The target is a cell wall endopeptidase from Flavobacteriaceae, possibly just one domain of it.

Target sequence: MILERNNVGYPKIFNIAEKAKDTFDIARSLQVGKPYTLLCAKDSLETAKCFIYQPNLEDYVVINFQDSIQAYRSTKPIKYVEKEATGIIEDNISLTLEEQGLSPRLAYKMADEIFAWTIDFRRLQKGDRFKVIYTDKYIDDTIYTGVHNVKAAYFEHNNEPFLCF

Starting nanobody, numbered sequentially along the chain: QVQLQESGGGLVQAGGSLRLSCAGSGRFSSSFPMAWFRQAPGKEREFVSSINGDGDSTVYRDSVKGRFTIARDNAANAVYLQMNSLKPEDTAVYYCAAKDVKTMEQYWGQGTQVTVSS

The predicted pose of the binder on its target:
């Protein structure tokens, strides 16, 4: 057990699990490969005092067991950043976006959602062009999670303009 | 297994307004991109407007932009077309359509008549 390996005895481990159960069921809810952090005592034993678990990029669980056992859930701050992209089709939309280091999710949103009824993206022609205004989602100001939303899109296909708001 | 039913058509004077509704049922999904098409007698069916599954992206035919508004209510499995400042050239049968983007299957309603008199 993680807590046992960090000098927390079995009686305390059981007590931690029971008192935290309504907030986070340690026995049932931990997932392999998800990050966790232990805050330990500054002594030779380095006994764990606090457990922090991140089941996903946005959420975290804190279980503090220094004095009394206290558990709570919280979320990291989320930031949306508006960006623009433009392109001219040489082959297909996916390659055009990839060459610019842009998310394939933009291709999906344009082809399969926004212009699904107006443009057959399998029939794009060389010289077709686009401009898109979208938001990217960041967690804790630093973790890029991808495209959140498309705010506006313009696509010129066979010299015919298509516009989305 | 996906069924679409339009309503709200009728006769209206030029300059008037109508609101079309499209109710989805069966294996309908709120994730489906939805569209309105129209067909006047002797003409091909033409695109009017579309809306994505989330309801936050819309496309309009140029001739209706600023006059027509598409909206969806995913709790009601419905899509609407608010048609304002109607003109005689808007006279047509209006069709609701849905697309399953995973299978590429298209589902069409039976149509509702809109007639705009001078």
């Amino acid at each position: 057990m993680i807590l046992e390996r960090n000098n927390v005895g079995y009686p305390k481990i059981f007590n931690i699990a029971e008192k935290a159960k309504d907030t986070f069921d340690i026995a049932r809810s931990l997932q392999v490969g998800k990050p966790y952090t232990l805050l330990c005592a500054k002594d030779s034993l380095e006994t764990a005092k606090c457990f922090i678990y991140q089941p996903n990029l946005e959420d975290y669980v804190v279980i503090n067991f220094q004095d009394s056992i206290q558990a709570y859930r919280s979320t990291k701050p989320i930031k949306y950043v508006e960006k623009e992209a433009t392109g001219i089709i040489e082959d297909n939309i996916s390659l055009t976006l990839e060459e610019q280091g842009l998310s394939p999710r933009l291709a999906y949103k344009m082809a399969d959602e926004i212009f699904a009824w107006t443009i057959d993206f399998r029939r794009l022609q060389k010289g077709d062009r686009f401009k898109v205004i979208y938001t990217d989602k960041y967690i804790d100001d630093t973790i890029y999670t991808g495209v959140h939303n498309v705010k506006a899109a313009y696509f010129e296909h066979n010299n015919e303009p298509f516009l989305c708001f | 297994q996906v069924q679409l039913q339009e309503s709200g058509g009728g006769l209206v004077q030029a300059g008037g307004s109508l609101r079309l509704s499209c109710a989805g049922s069966g294996r309908f999904s709120s994730s489906f991109p939805m569209a309105w098409f129209r067909q006047a007698p002797g003409k091909e069916r033409e695109f009017v407007s579309s809306i994505n599954g989330d309801g936050d992206s819309t496309v309009y035919r140029d001739s209706v932009k600023g006059r027509f508004t598409i909206a969806r209510d995913n709790a009601a499995n419905a899509v609407y077309l608010q048609m304002n400042s109607l003109k005689p050239e808007d006279t047509a049968v209006y069709y609701c359509a849905a697309k399953d983007v995973k299978t590429m299957e298209q589902y069409w309603g039976q149509g509702t008549q809109v007639t705009v008199s001078s």

All structures and changes in binding described here are predicted rather than measured.

## Mutant 1: A35T and T58D

Binder A35, in CDR1, rests against target W117. T58, in CDR2, pairs backbone to backbone with target F165 and also hydrogen-bonds to that backbone through its side chain. The predicted outcome of A35T with T58D is a large loss of affinity.

The model cannot place this mutant reliably. Threonine may crowd the tryptophan, or aspartate may be a poor substitute beside the target strand, but the pair doesn't separate these possibilities. The starting sequence remains the best design so far.

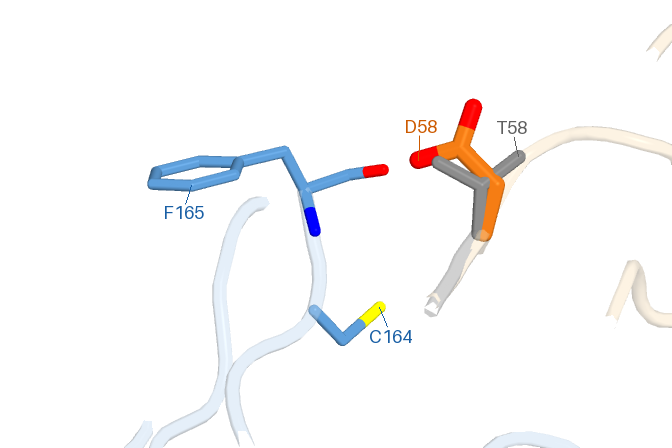
T58D near target C164 and F165, overlaid on the earlier pose, with the old side chain gray, the new one orange and target residues blue. The close-ups each come from a single predicted structure, whose polar contacts are dashed; only those that persist from model to model count as bonds in the text.

## Mutant 2: P33R and A35L

Both edits are in CDR1. Binder P33 touches target A116 and makes a backbone hydrogen bond to W117, the residue A35 lies against. In the modelling, P33R with A35L appears to compromise binding severely.

No dependable complex emerges. Both side chains grow, so crowding around target W117 is plausible. Neither edit is kept.

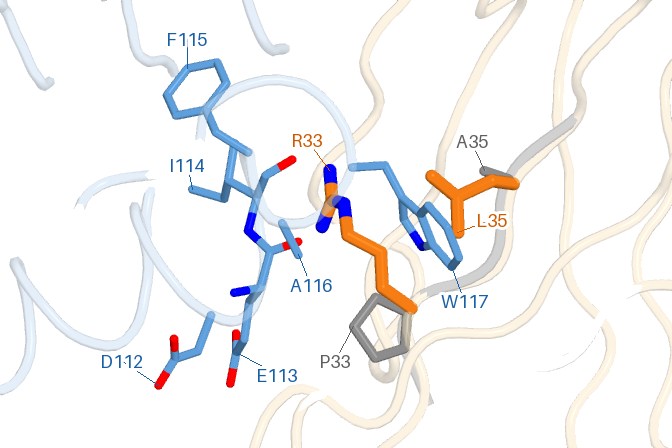
P33R and A35L overlaid on the earlier pose, beside target D112 through W117.

## Mutant 3: P33G and S50P

P33G removes the binder ring that meets target A116, while S50P replaces a CDR2 serine touching target W117. Modelling the pair suggests much poorer binding.

Again the placement is uncertain. Glycine loosens a backbone, while proline restricts one and removes its NH, so either could distort the surface that receives W117. Both are dropped.

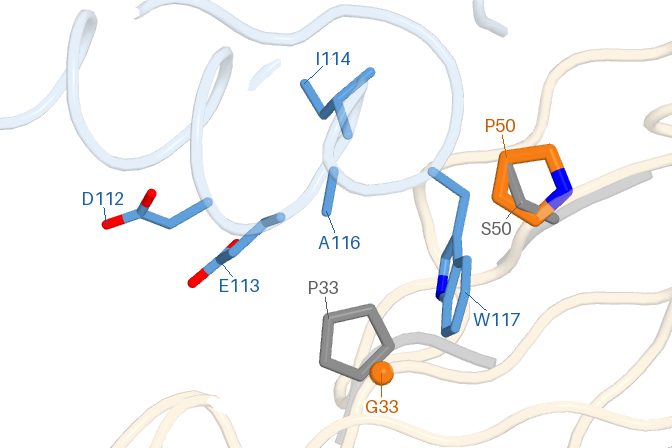
P33G and S50P overlaid on the earlier pose, with target D112, E113, I114, A116 and W117.

## Mutant 4: P33R

This time the binder proline beside target A116 and W117 changes alone. The P33R form is predicted to grip the target far less tightly.

It has no convincing bound arrangement and is discarded. P33R is therefore enough for a loss like that of mutant 2, leaving the effect of A35L unknown. Proline's compact, rigid shape probably suits this spot.

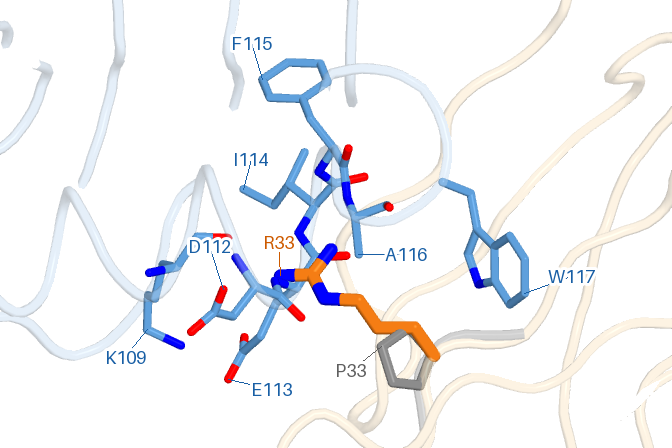
P33R overlaid on the earlier pose, with target K109 and D112 through W117.

## Mutant 5: D56Y and Q106D

Binder D56, in CDR2, only grazes target N149 and F165, while Q106, in CDR3, leans on target W117. For D56Y with Q106D, the prediction is a gain of affinity.

Y56 is just as peripheral, and D106 makes less contact with W117. Binder N52 now reaches target I114 and binder K99 lies against target A116, but K99 loses its hydrogen bond there, and binder P33 loses its earlier A116 and W117 interactions. These shifts don't explain the gain or say which edit supplies it. Both carry forward in the new best design so far.

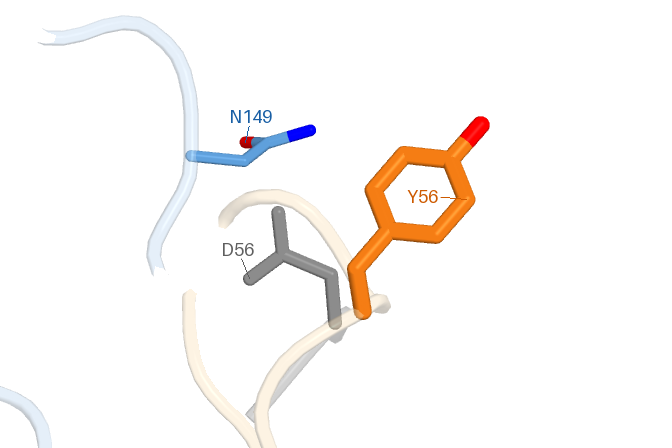
D56Y beside target N149.

## Mutant 6: A35H, S50F, N52R and S57N

Binder A35 and S50 both contact target W117. In CDR2, N52 touches target E113 and I114, and S57 touches I114 and hydrogen-bonds to the backbone of target V150. Computationally, the four edits together appear to compromise binding badly.

The complex is too uncertain to read contacts from. Rings at 35 and 50 could fill the space the tryptophan needs, though no single edit can be blamed. The set is dropped.

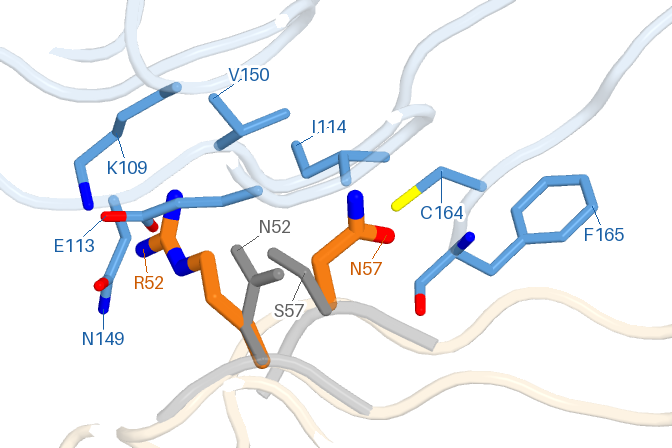
N52R and S57N overlaid on the earlier pose, among target residues including E113, I114, N149 and V150.

## Mutant 7: P33F and Y56Q

In the best design so far, binder P33 sits against target E113, and Y56 brushes target N149 and F165. Modelling P33F with Y56Q suggests much poorer binding.

F33 spreads across target E113, I114, A116 and W117, while Q56 only skims F165. Binder F47, Y60 and R61 gain contacts with target F162, L163 and E160, respectively. However, binder N52 and S57 leave I114, and the T58 side chain loses its bond to F165. The bulky ring may displace CDR2, so new contacts need not mean a better fit. Neither edit stays.

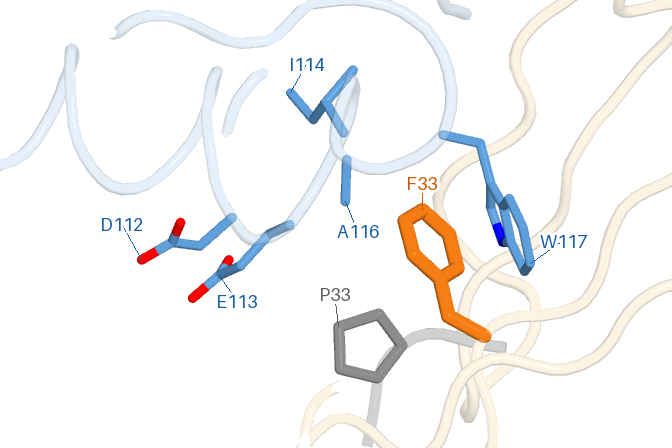
P33F with target D112, E113, I114, A116 and W117.

## Mutant 8: S50T, D54I, V59F and V101I

In CDR2, binder S50 meets target W117, D54 lightly touches target K109 and N149, and V59 rests on target C164. Binder V101, in CDR3, grazes target D112 and E113. The form carrying all four edits is predicted to grip much less tightly.

T50 only skims target W117 and T118, I54 has no lasting contact, and I101 just brushes D112. F59 moves to target T118 and F162. Despite some gains elsewhere, binder F47 loses W117, and binder N52 and S57 lose I114. The added bulk may unseat the binder from these hydrophobic residues, and the set is discarded.

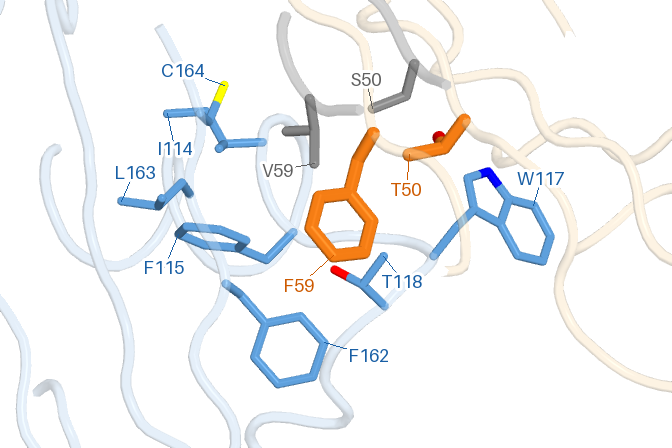
V59F and S50T among target residues including W117, T118, F162 and C164.

## Mutant 9: D106W

Binder D106 makes only glancing contact with target W117. The predicted outcome of D106W is essentially no change in affinity.

W106 does settle against W117, and binder K99 gains a hydrogen bond to the backbone of target D112, while binder N52 loses I114. Position 106 seems to have room for bulk without rewarding it. D106 stays.

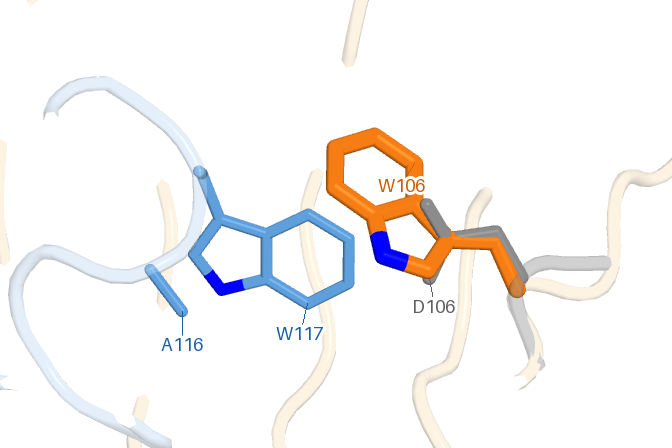
D106W beside target A116 and W117.

## Mutant 10: A35L and T58V

Binder A35 adjoins target W117, and T58 hydrogen-bonds to the backbone of target F165 through both main chain and side chain. In the calculations, A35L with T58V appears to compromise binding heavily.

No reliable complex results. Valine keeps threonine's shape but lacks its hydroxyl, and leucine may crowd W117. As in mutant 1, the two positions change together, so the cause is unresolved. Both edits are dropped.

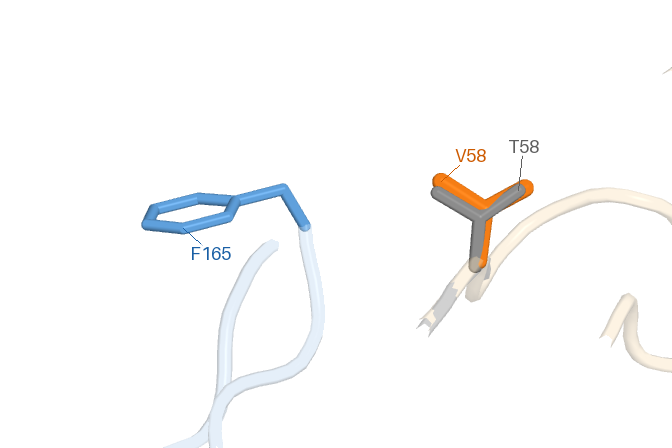
T58V overlaid on the earlier pose, next to target F165.

## Mutant 11: S57N

Binder S57 touches target I114 and hydrogen-bonds to the backbone of target V150. Modelling S57N alone suggests better binding.

N57 keeps both interactions and also reaches target C164. Binder P33 regains its backbone bond to W117 and binder D106 sits more firmly against that tryptophan, though binder N52 loses I114. The slightly longer neutral side chain probably fills this spot better while still satisfying the target backbone. S57N joins the best design so far, despite having been part of mutant 6.

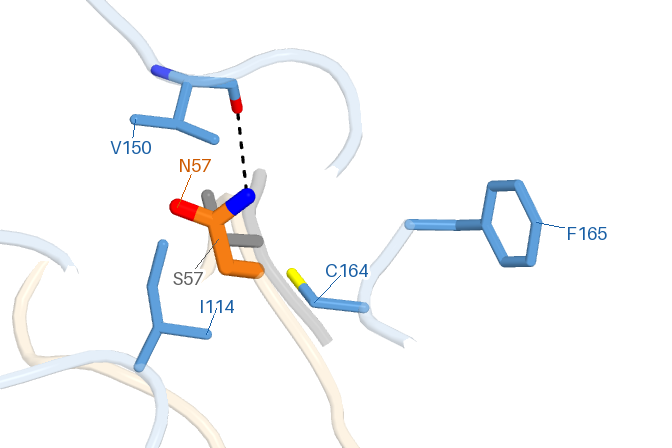
S57N with target I114, V150, C164 and F165.

## Mutant 12: S29F, N52S, G53S and D100N

Binder N52 contacts target E113. S29 in CDR1, G53 in CDR2 and D100 in CDR3 have no persistent target contact. The form with these four edits is predicted to grip more tightly.

S52 still touches E113, and S53 now hydrogen-bonds to it through both backbone and side chain. F29 and N100 stay off the interface. A hydroxyl is a natural partner for glutamate, making the new bonds a plausible explanation, although no edit is isolated. All four enter the best design so far.

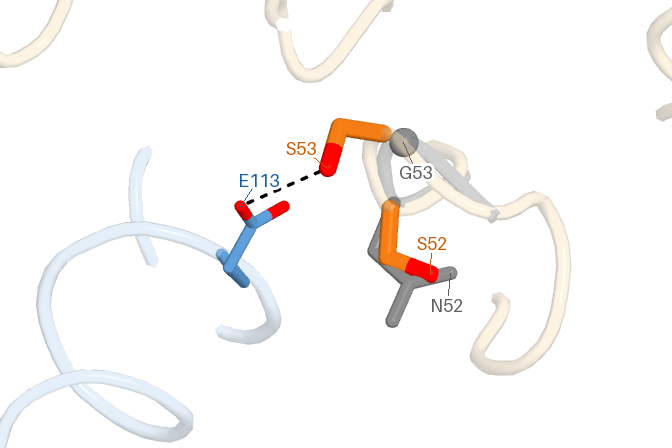
N52S and G53S beside target E113.

## Mutant 13: S52R

Binder S52 lies against target E113. For S52R, the predicted outcome is a loss of affinity.

R52 forms a salt bridge with E113 and a hydrogen bond to target N149, and binder W108 picks up W117. But the arginine also approaches the positive charge of target K109, and binder S53 loses its bonds to E113. Repulsion and those lost bonds probably outweigh the salt bridge. S52 stays.

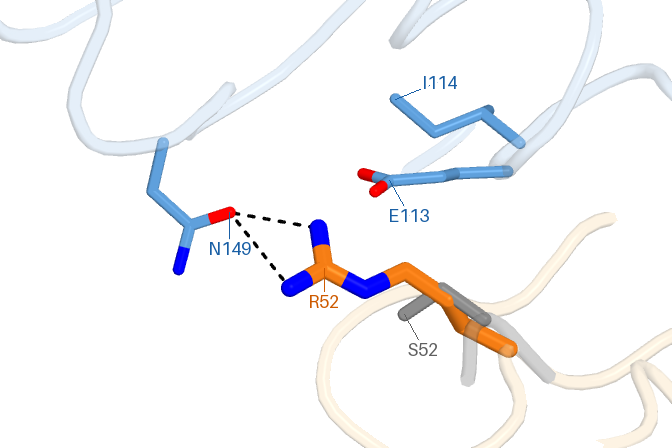
S52R with target E113, I114 and N149.

## Mutant 14: K99I

Binder K99, in CDR3, lies along target A116 and W117. In the modelling, K99I appears to compromise binding severely.

The mutant has no trustworthy placement and is dropped. Lysine's long, flexible chain can follow an aromatic ring and leave its charged tip exposed. Shorter, branched isoleucine probably cannot match that fit, despite being more hydrophobic.

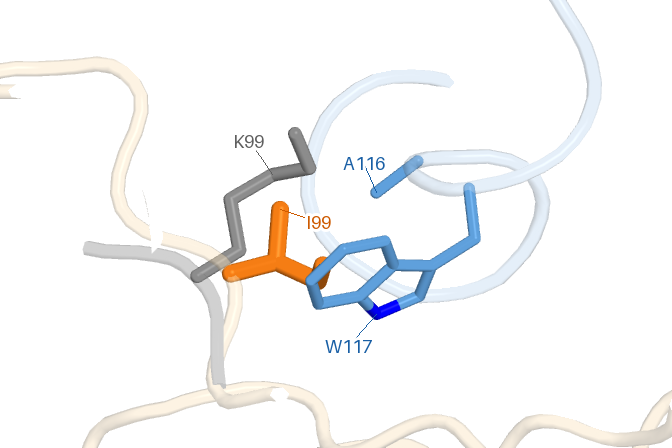
K99I overlaid on the earlier pose, beside target A116 and W117.

## Mutant 15: Y56E

Binder Y56 now rests against target N149. Modelling Y56E suggests roughly unchanged binding.

E56 only brushes target N149 and F165, while binder D54 gains a salt bridge with target K109. Either these changes offset each other or this edge position matters little. Y56 is retained.

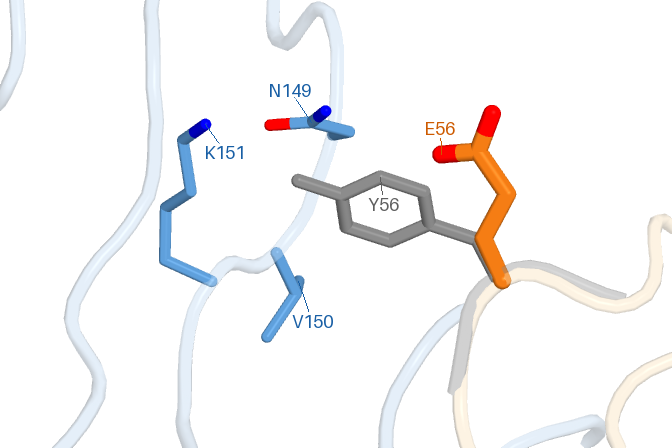
Y56E near target N149, V150 and K151.

## Mutant 16: K99V and D106M

Both binder residues touch target W117, and K99 also meets target A116. The K99V and D106M form is predicted to grip far less tightly.

The model finds no dependable arrangement. K99V is the likelier cause, since it resembles K99I and position 106 has accepted tryptophan, but it isn't tested alone. Neither edit is kept.

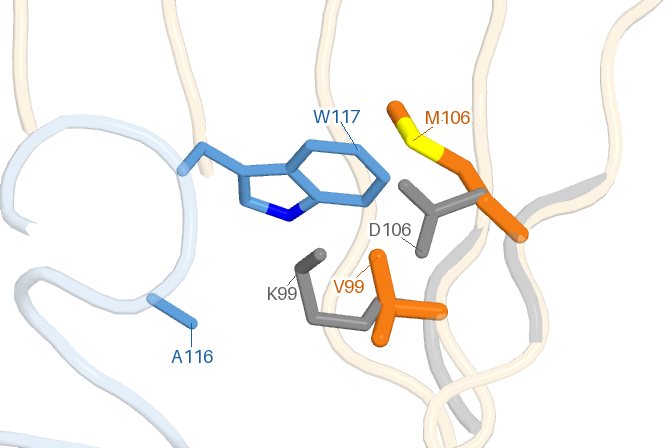
K99V and D106M overlaid on the earlier pose, with target A116 and W117.

## Mutant 17: Y56D

This edit swaps the binder tyrosine against target N149 for the original aspartate. The predicted outcome of Y56D is about the same affinity.

Like glutamate, D56 skims target N149 and F165, and the salt bridge from binder D54 to target K109 reappears. That hints that Q106D mattered more in mutant 5, although the surrounding sequence has since changed. Y56 stays.

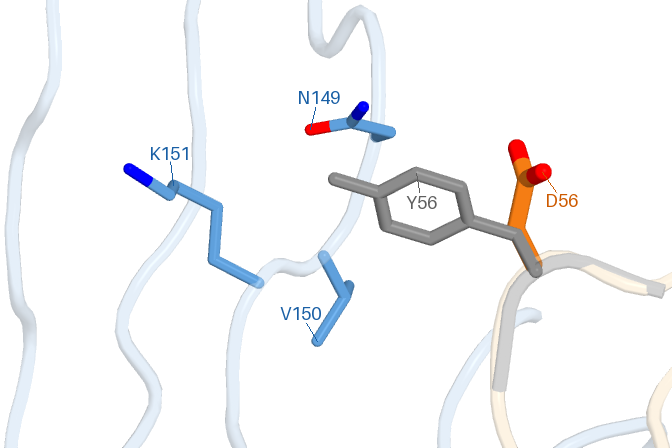
Y56D near target N149, V150 and K151.

## Mutant 18: N57D

Binder N57 contacts target I114 and C164 and hydrogen-bonds to the backbone of target V150. Computationally, N57D appears to compromise binding.

D57 keeps I114 and the V150 bond, touches N149 and forms a salt bridge with target K109, as does binder D54. It loses C164, however, and binder Y56 shifts from target N149 to H148. Burying a charge beside I114 may cost more than the salt bridges return. N57 stays.

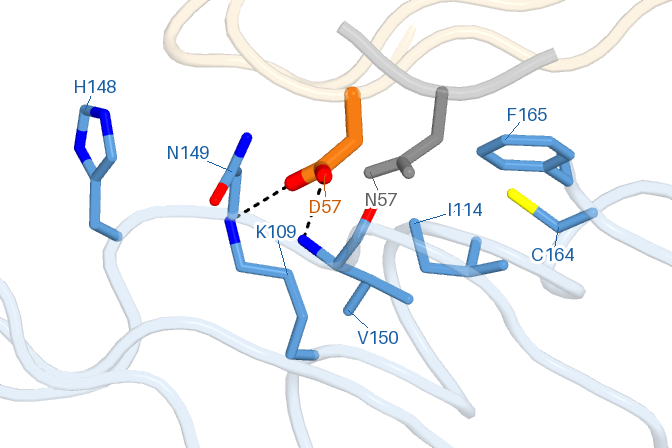
N57D among target residues including K109, I114, N149, V150 and C164.

## What the target wants

The best design overall is mutant 12, carrying S29F, N52S, G53S, D56Y, S57N, D100N and Q106D. It is predicted to bind far better than the start, with moderate confidence in the modelled interface.

Final sequence: QVQLQESGGGLVQAGGSLRLSCAGSGRFFSSFPMAWFRQAPGKEREFVSSISSDGYNTVYRDSVKGRFTIARDNAANAVYLQMNSLKPEDTAVYYCAAKNVKTMEDYWGQGTQVTVSS

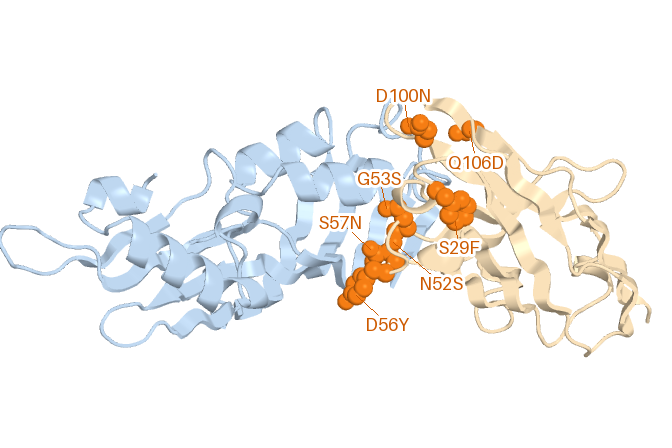
The whole final complex, with the target pale blue, the binder pale orange and side chains that differ from the start as orange spheres.

The predictions favor a snug pocket for target W117, lined by binder A35, F37, F47, S50, A97, K99 and D106. Keep the long lysine at 99 and the nearby proline at 33. Small residues at 35 and 50 look safest, though those positions only changed alongside others.

In CDR2, the modelled preference is for small, neutral polar residues: serines at 52 and 53 facing target E113, and asparagine at 57 between target I114, V150 and C164. Preserve binder T58's backbone pairing with target F165, and the compact V59 against target I114, F115 and C164. Binder positions 56 and 106 appear more tolerant.

The predictions argue against extra bulk deep in the W117 pocket, short branched residues at 99, arginine at 52 and aspartate at 57. Salt bridges to target E113 or K109 bring no predicted gain in these mutants, so close fit and neutral hydrogen bonds look like the better investment.